# Design review: a nanobody against a pyridoxamine 5'-phosphate oxidase N-terminal domain protein

Target sequence: MNTPQMQRSDALTFLKAHSCGSLATVSAEGTPRVRTLYYSCDDSLSVYLLTLANTRKVSDMHSHPQAAFVVTDTEKNQTLQIEGVFEEITDTATFGPMLSELTSRLFPEGKPSAPITHMDAAKPLLFKLVPTWIRFGDFSETNASKEAFSSVLQSDT

Starting nanobody (VHH) sequence: QVQLQESGGGLVQAGGSLRLSCAASRSLDNVLMMNWYRQPPGMQRELVATIFGDGETMYADSVKGRFTISRDRARNTVYLQMNSLKPEDTGVYYCNAFVSSRRDRYLYLYWGQGTQVTVSS

Predicted complex (target, then binder):
Amino acid sequence: MNTPQMQRSDALTFLKAHSCGSLATVSAEGTPRVRTLYYSCDDSLSVYLLTLANTRKVSDMHSHPQAAFVVTDTEKNQTLQIEGVFEEITDTATFGPMLSELTSRLFPEGKPSAPITHMDAAKPLLFKLVPTWIRFGDFSETNASKEAFSSVLQSDT
Amino acid sequence: QVQLQESGGGLVQAGGSLRLSCAASRSLDNVLMMNWYRQPPGMQRELVATIFGDGETMYADSVKGRFTISRDRARNTVYLQMNSLKPEDTGVYYCNAFVSSRRDRYLYLYWGQGTQVTVSS
Repeated sequence: MNTPQMQRSDALTFLKAHSCGSLATVSAEGTPRVRTLYYSCDDSLSVYLLTLANTRKVSDMHSHPQAAFVVTDTEKNQTLQIEGVFEEITDTATFGPMLSELTSRLFPEGKPSAPITHMDAAKPLLFKLVPTWIRFGDFSETNASKEAFSSVLQSDT
Repeated sequence: QVQLQESGGGLVQAGGSLRLSCAASRSLDNVLMMNWYRQPPGMQRELVATIFGDGETMYADSVKGRFTISRDRARNTVYLQMNSLKPEDTGVYYCNAFVSSRRDRYLYLYWGQGTQVTVSS
């Protein structure tokens, strides 16, 4: 039997165990866009992204801050879907701790990052995706619930 | 491999000034940003100042107006000019650099080893 806390704990464990997912954004004109990004996360299932200004994803986020994010593990047959609202971190007092947390998790001292999309020279920007809806999919043999999908967070109407 | 080395720390009276340097062992390809952090005694490391590749800067509120970050590209060095120092500015100061490599297309993060700043009353 899956309780809400067990579902959240499983989702958090999954999100922390991975470093790469797919981000969907929408342009000002309503055009959907998607790309793969490296990410970090916190205990509230918020997703952190470091990306460069002057990219289409940043333009989309400024015009439509609603976005979707998915992480899939095809070996474990598990997936985590997140919908949420982006918050650009521009306050210096907030930017510093968030940048430090992201960098310590993604860039172990003495090692390069995993490959990322090559970017034009531009200012790095820090974004936080604050979740409003989360669903965890578990199709593994160890899933005792027999329910493949579990709602972790639902937004109010 | 790139090595970052901080220098210029020391003991200074409150109200005094210091200039920290962070020198890279060789030219850096595409610098996205360079940062100064500090770790006060018994506290977590905190961001003090940032200089971006395009020259824009950011400062923690606690140092705004007193500290200035700057970069000398020819010397592969970033500086932190610290004026009107307060005892609260005491700590180990670290620099880091985010660099995009054109050769392998990876993003690299380099840290210095730190330099001690002590501000006495």

The target is a pyridoxamine 5'-phosphate oxidase N-terminal domain-containing protein from unclassified Parcubacteria, and the sequence may be just one domain of it. The site combines a helical stretch (T92, F95, G96, L99, S100, T103), strand residues (L50, L52, P124) and a long loop running from F107 to K123. The nanobody meets the helical stretch and the region around P124 with its framework, CDR1 and CDR2, while CDR3 lies along the loop and reaches target L50 and T103.

Both chains are numbered sequentially, without an antibody numbering scheme. All structures and effects on binding are computed, and none is measured.

## Round 1: F52→Y

Binder F52, in CDR2, rests against target K123 and P124. If F52→Y is made, the nanobody is predicted to bind about equally well. Tyrosine keeps the same contacts, and its hydroxyl finds no hydrogen-bond partner on the target, so the ring they share probably does the work. The starting sequence remains the best design so far.

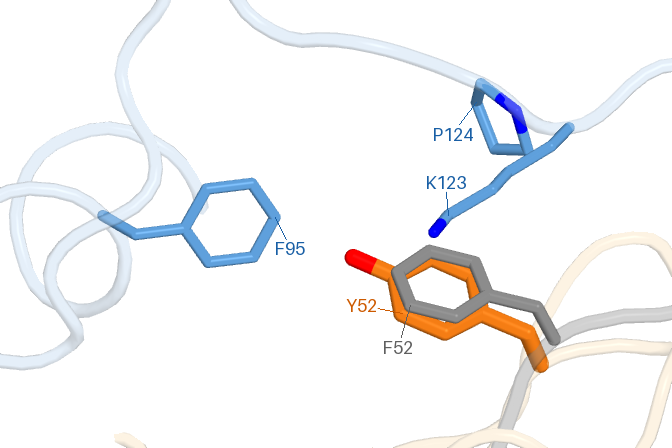
F52→Y beside target F95, K123 and P124, with the old side chain in gray, the new one in orange and target residues in blue. These views use one predicted model apiece and draw its polar contacts as dashes; some don't hold up in repeat predictions, and the text doesn't count them.

## Round 2: L28→I

Binder L28 lies in CDR1 and has no lasting contact with the target. Per the model, L28→I probably does not alter affinity. Isoleucine also stays clear of the target, and exchanging similar side chains away from the interface would be expected to matter little. The substitution is not kept.

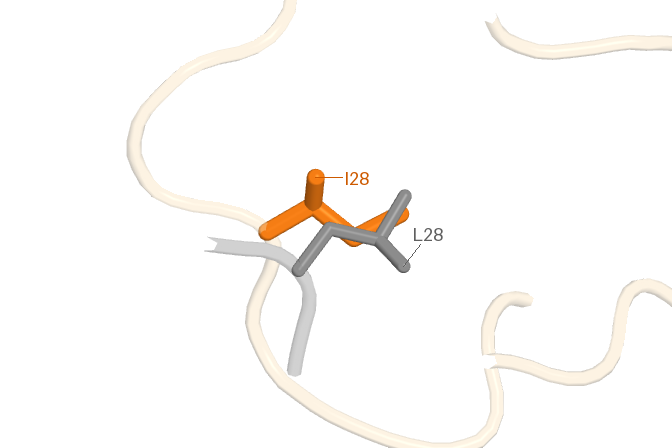
L28→I, with no target residue near enough to be drawn.

## Round 3: M58→F

Binder M58, in CDR2, lies against target T92 and F95 in the helical stretch. The predicted effect of M58→F is a probable wash. Phenylalanine touches the same residues, while the neighboring binder Y59 loses its backbone hydrogen bond to target T92. A larger, stiffer hydrophobic group seems to bring no net benefit here, and methionine stays.

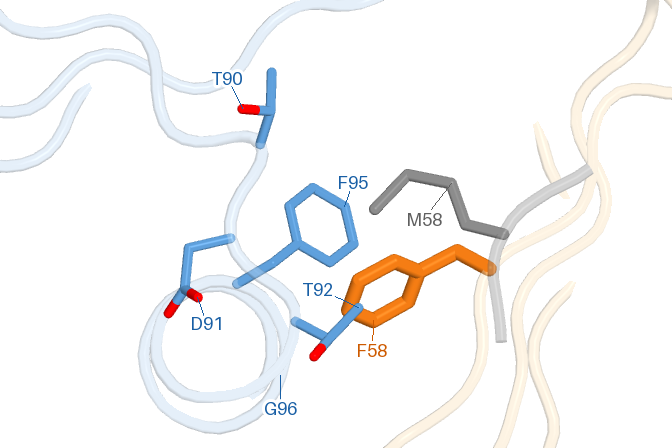
M58→F with target T90, D91, T92, F95 and G96.

## Round 4: F98→S

Binder F98, at the base of CDR3, sits against target L50, T103 and F107. Modelled binding after F98→S deteriorates. The variant cannot be placed on the target with confidence, so its contacts are unknown. A small, polar serine presumably cannot cover the largely hydrophobic patch that the ring occupies. F98 is retained.

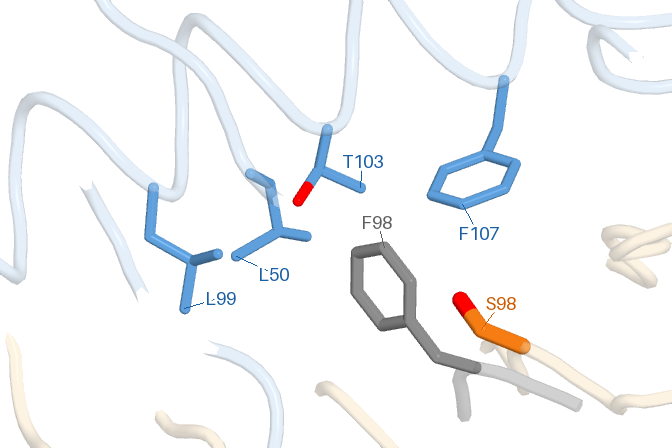
F98→S with target L50, L99, T103 and F107.

## Round 5: Y59→N

Binder Y59, in CDR2, hydrogen-bonds through its backbone to target T92. With Y59→N, the nanobody is expected to bind about as well as before. Asparagine only grazes T92. In CDR3, binder Y106 loses contact with target P112, and binder L107 loses its main-chain pairing with target S113. These losses do not explain the unchanged outcome, though the tyrosine ring appears dispensable. The starting sequence is still the best design so far.

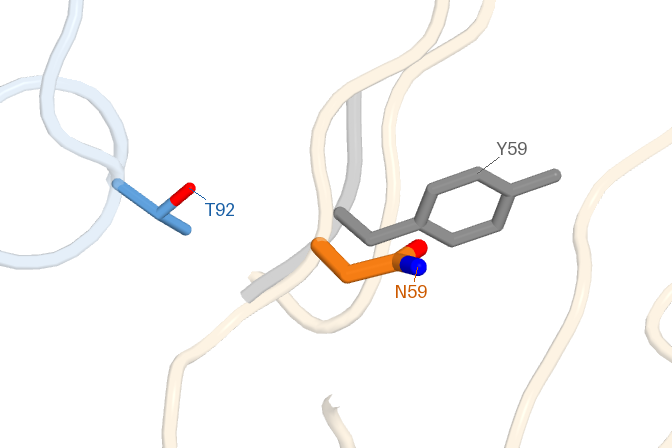
Y59→N next to target T92.

## Round 6: Y106→R

Binder Y106, in CDR3, leans on P112 and P115 of the target loop. Per the model, Y106→R probably boosts affinity. Arginine keeps contact with both prolines and adds a hydrogen bond to the backbone of target S113. Elsewhere, binder L47 shifts from target F95 to T92, and binder F98 from target T103 to P124.

Arginine likely suits this spot because its long aliphatic stem can lie against the prolines while its guanidinium group donates a hydrogen bond to the loop. This variant becomes the best design so far.

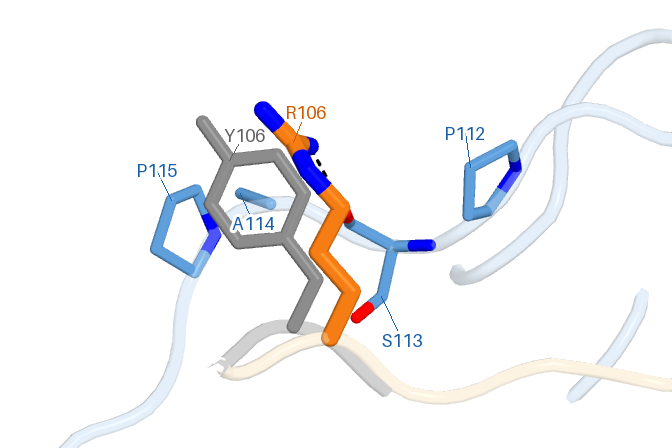
Y106→R with target P112, S113, A114 and P115.

## Round 7: E56→Y/Y59→G

Both positions are in CDR2, where binder E56 forms a salt bridge with target K123 and the backbone of binder Y59 bonds to target T92. The prediction for E56→Y/Y59→G is a probable impairment. Tyrosine at 56 merely brushes K123, whereas glycine at 59 keeps the backbone bond.

The lost charge pair is a plausible cause, particularly as position 59 tolerates asparagine. Glycine could also loosen the backbone, however, and neither substitution is tested alone. Both are dropped.

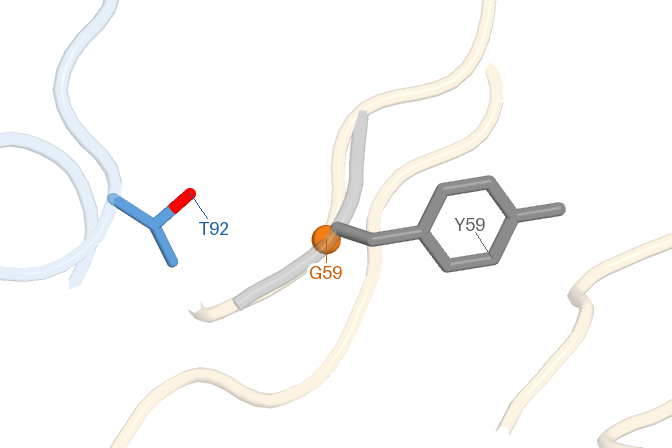
The Y59→G substitution next to target T92.

## Round 8: F52→Y/L109→F

Binder F52 contacts target K123 and P124, and binder L109, in CDR3, contacts target T103 and F107. Predicted binding after F52→Y/L109→F improves. Each new residue keeps its predecessor's partners. In the framework, binder Y37 now rests against target G96 and hydrogen-bonds to its backbone.

F52→Y makes little difference alone in round 1, which hints that the larger ring at 109 fills the space beside the helix better. That earlier comparison uses a different background, so the gain can only be assigned to the pair. Both substitutions join R106 in the best design so far.

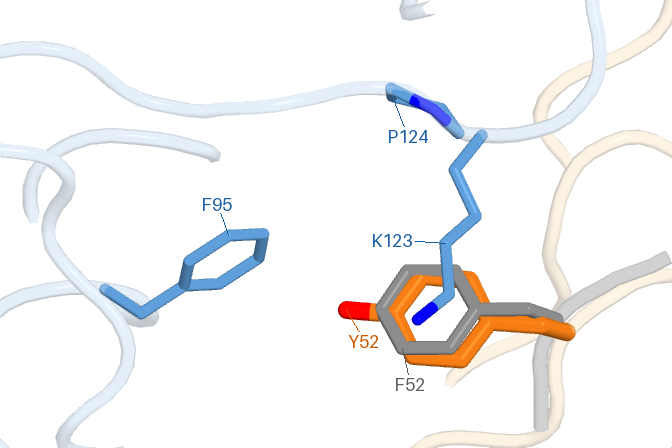
The F52→Y substitution with target F95, K123 and P124.

## Round 9: F98→V

Binder F98 now contacts target L50, F107 and P124. If F98→V is made, the nanobody is predicted to bind worse. Valine makes only glancing contact with P124, and the surrounding CDR3 contacts rearrange. Binder F109 picks up target L50, binder R102 meets target M119 and binder Y108 meets target K111, while binder L107 loses target F107.

Taken with the serine result, this suggests that position 98 needs bulk and reach, since a small hydrophobic side chain is not enough. F98 stays.

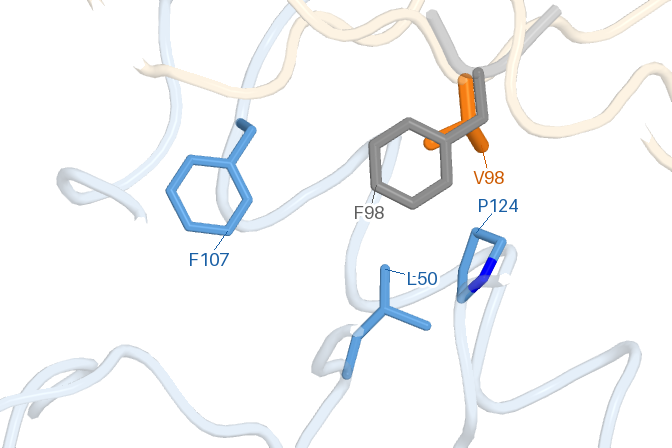
F98→V with target L50, F107 and P124.

## Round 10: M58→K

In the best design so far, binder M58 touches target F95. Per the model, M58→K probably raises affinity. Lysine gives up that contact and comes only lightly against target T90 and T92, with no salt bridge.

The contacts do not explain the gain. Along with the neutral result for phenylalanine, it suggests that hydrophobic contact from position 58 is not essential. K58 is carried forward into the best design so far.

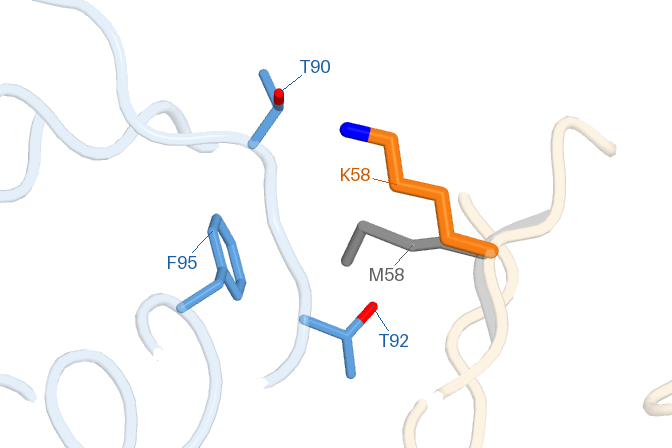
M58→K with target T90, T92 and F95.

## Round 11: F109→M

Binder F109 now sits against target L99, T103 and F107. In the model, F109→M is a probable impairment. Methionine holds on to T103 and F107 but misses L99, as the original leucine does. A broad, rigid ring seems to span this patch better than either aliphatic side chain, which supports a role for F109 in round 8. Phenylalanine is retained.

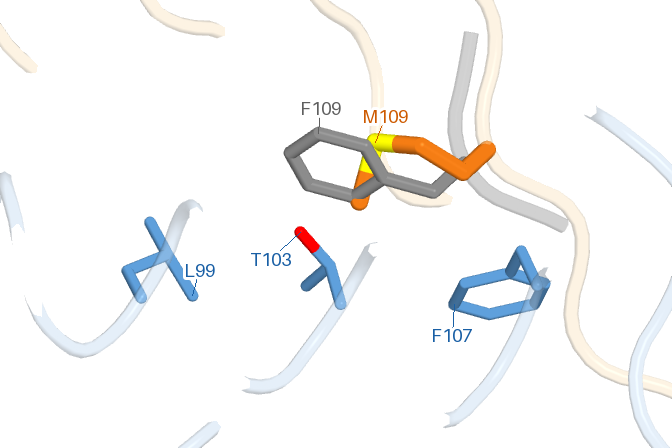
F109→M with target L99, T103 and F107.

## Round 12: K58→Q/L107→I

Binder K58 lies loosely near target T90 and T92. Binder L107, in CDR3, fits against target L52, F107 and I116, and its backbone hydrogen-bonds with target S113. Computed binding after K58→Q/L107→I deteriorates.

Glutamine gains a hydrogen bond to the backbone of target T90. Isoleucine keeps the bonds to S113 and the contacts with F107 and I116, but no longer reaches target L52. Binder R105 also loses target M119, and binder F109 loses target L99. Isoleucine branches closer to the backbone and may fit this recess less well, but losing the lysine could matter too. Neither substitution is kept.

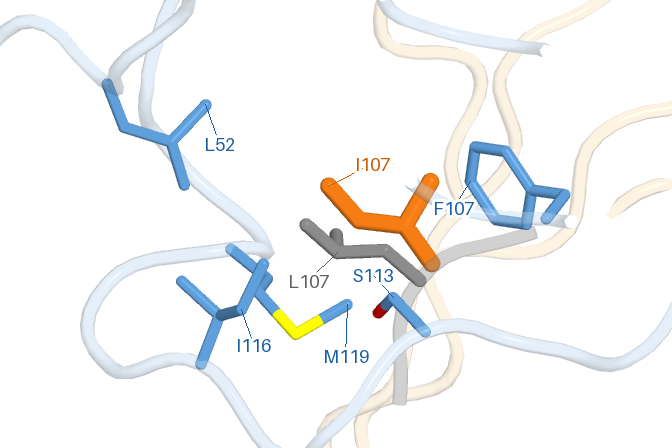
The L107→I substitution with target L52, F107, S113, I116 and M119.

## Round 13: K58→Y/R105→T

Binder K58 has only its light contacts with target T90 and T92. Binder R105, in CDR3, pairs main chain to main chain with target I116, hydrogen-bonds to the backbone of target T117 and lies against target M119. If K58→Y/R105→T is made, the nanobody is expected to bind far worse.

No reliable arrangement of the complex emerges. Short, branched threonine may be unable to reproduce arginine's hold on the loop, and an aromatic residue at 58 is tolerated in round 3. Still, tyrosine here also removes the favorable lysine, so the two effects cannot be separated. The best design so far is unchanged.

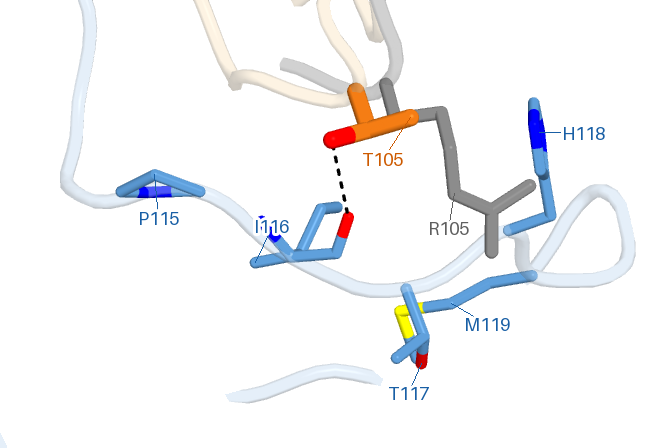
The R105→T substitution with target P115, I116, T117, H118 and M119.

## Round 14: L32→I

Binder L32, in CDR1, rests on target P124. Per the model, L32→I probably lowers affinity. Isoleucine still touches the proline, but binder Y52 no longer does. The binder side chains gathered around P124 may depend on one another's shape, so that moving a branch point disturbs a neighbor. Leucine stays.

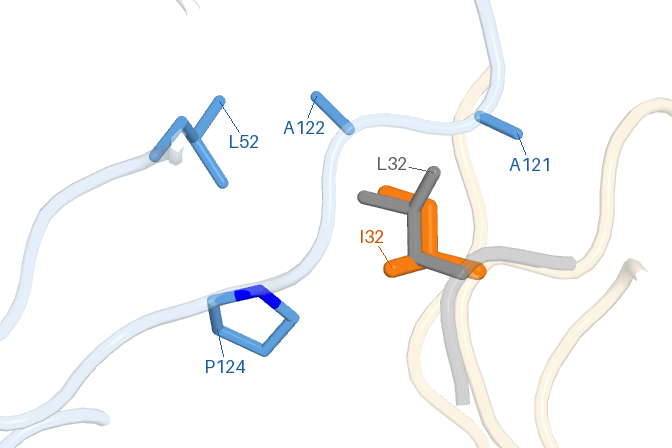
L32→I with target L52, A121, A122 and P124.

## Round 15: R106→D

Binder R106 lies across target P112 and P115 and hydrogen-bonds to the backbone of target S113. The prediction for R106→D is a probable impairment, and a large one. Aspartate retains only P112. The losses spread to its neighbors, as binder R105 leaves target M119 and binder L107 loses its backbone hydrogen bonds with target S113.

Both tyrosine and arginine are long enough to bridge the prolines. Aspartate is short, and its carboxylate cannot donate a hydrogen bond to a backbone carbonyl, which probably unsettles this stretch of CDR3. R106 is retained.

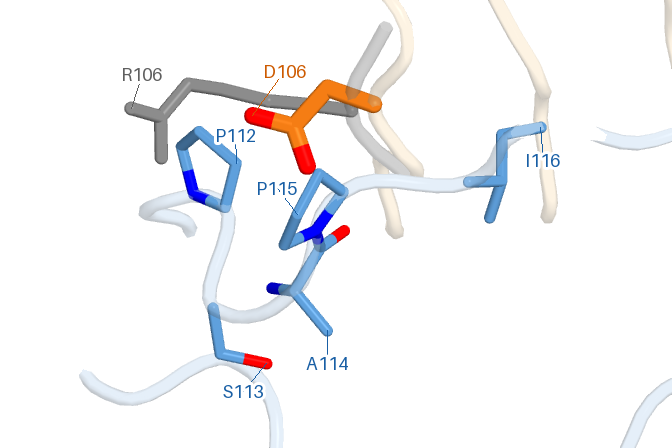
R106→D with target P112, S113, A114, P115 and I116.

## The best design and what the target wants

The overall best is the design from round 10, which carries F52→Y/M58→K/Y106→R/L109→F. It is predicted to bind far better than the starting nanobody, and its modelled interface is moderately confident.

Final sequence: QVQLQESGGGLVQAGGSLRLSCAASRSLDNVLMMNWYRQPPGMQRELVATIYGDGETKYADSVKGRFTISRDRARNTVYLQMNSLKPEDTGVYYCNAFVSSRRDRRLYFYWGQGTQVTVSS

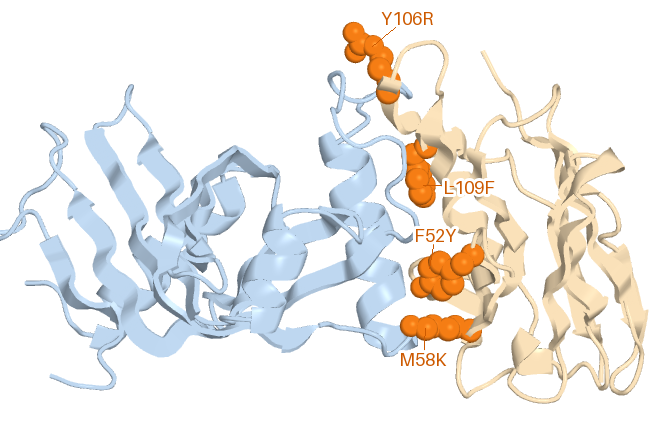
The whole final complex, with the target in pale blue, the binder in pale orange and the side chains that differ from the start as orange spheres.

The predictions favor a CDR3 that covers the target's hydrophobic patch and follows its loop. For the patch, they favor large aromatic side chains: binder F98 against target L50, F107 and P124, and binder F109 against target L99, T103 and F107. Along the loop, they most clearly favor a long hydrogen-bond donor at binder 106, where arginine spans target P112 and P115 and reaches the S113 backbone. Binder R105 and L107 add main-chain bonds to target I116 and S113 respectively and appear worth keeping, although each is only changed alongside another substitution. Binder R102 forms a salt bridge with target D120, but its contribution is untested.

Outside CDR3, the predictions favor leucine at binder 32 and accept either phenylalanine or tyrosine at 52, all against target P124. They tentatively favor an acid at binder 56 opposite target K123, and they prefer lysine to methionine at 58 for reasons the contacts leave open. Binder positions 28 and 59 tolerate the single substitutions tried.

The changes to avoid, on these predictions, are small side chains at binder 98, methionine at 109, isoleucine at 32 and, above all, aspartate at 106. Even a conservative substitution deserves caution where the binder fits closely around the target's prolines and hydrophobic patch.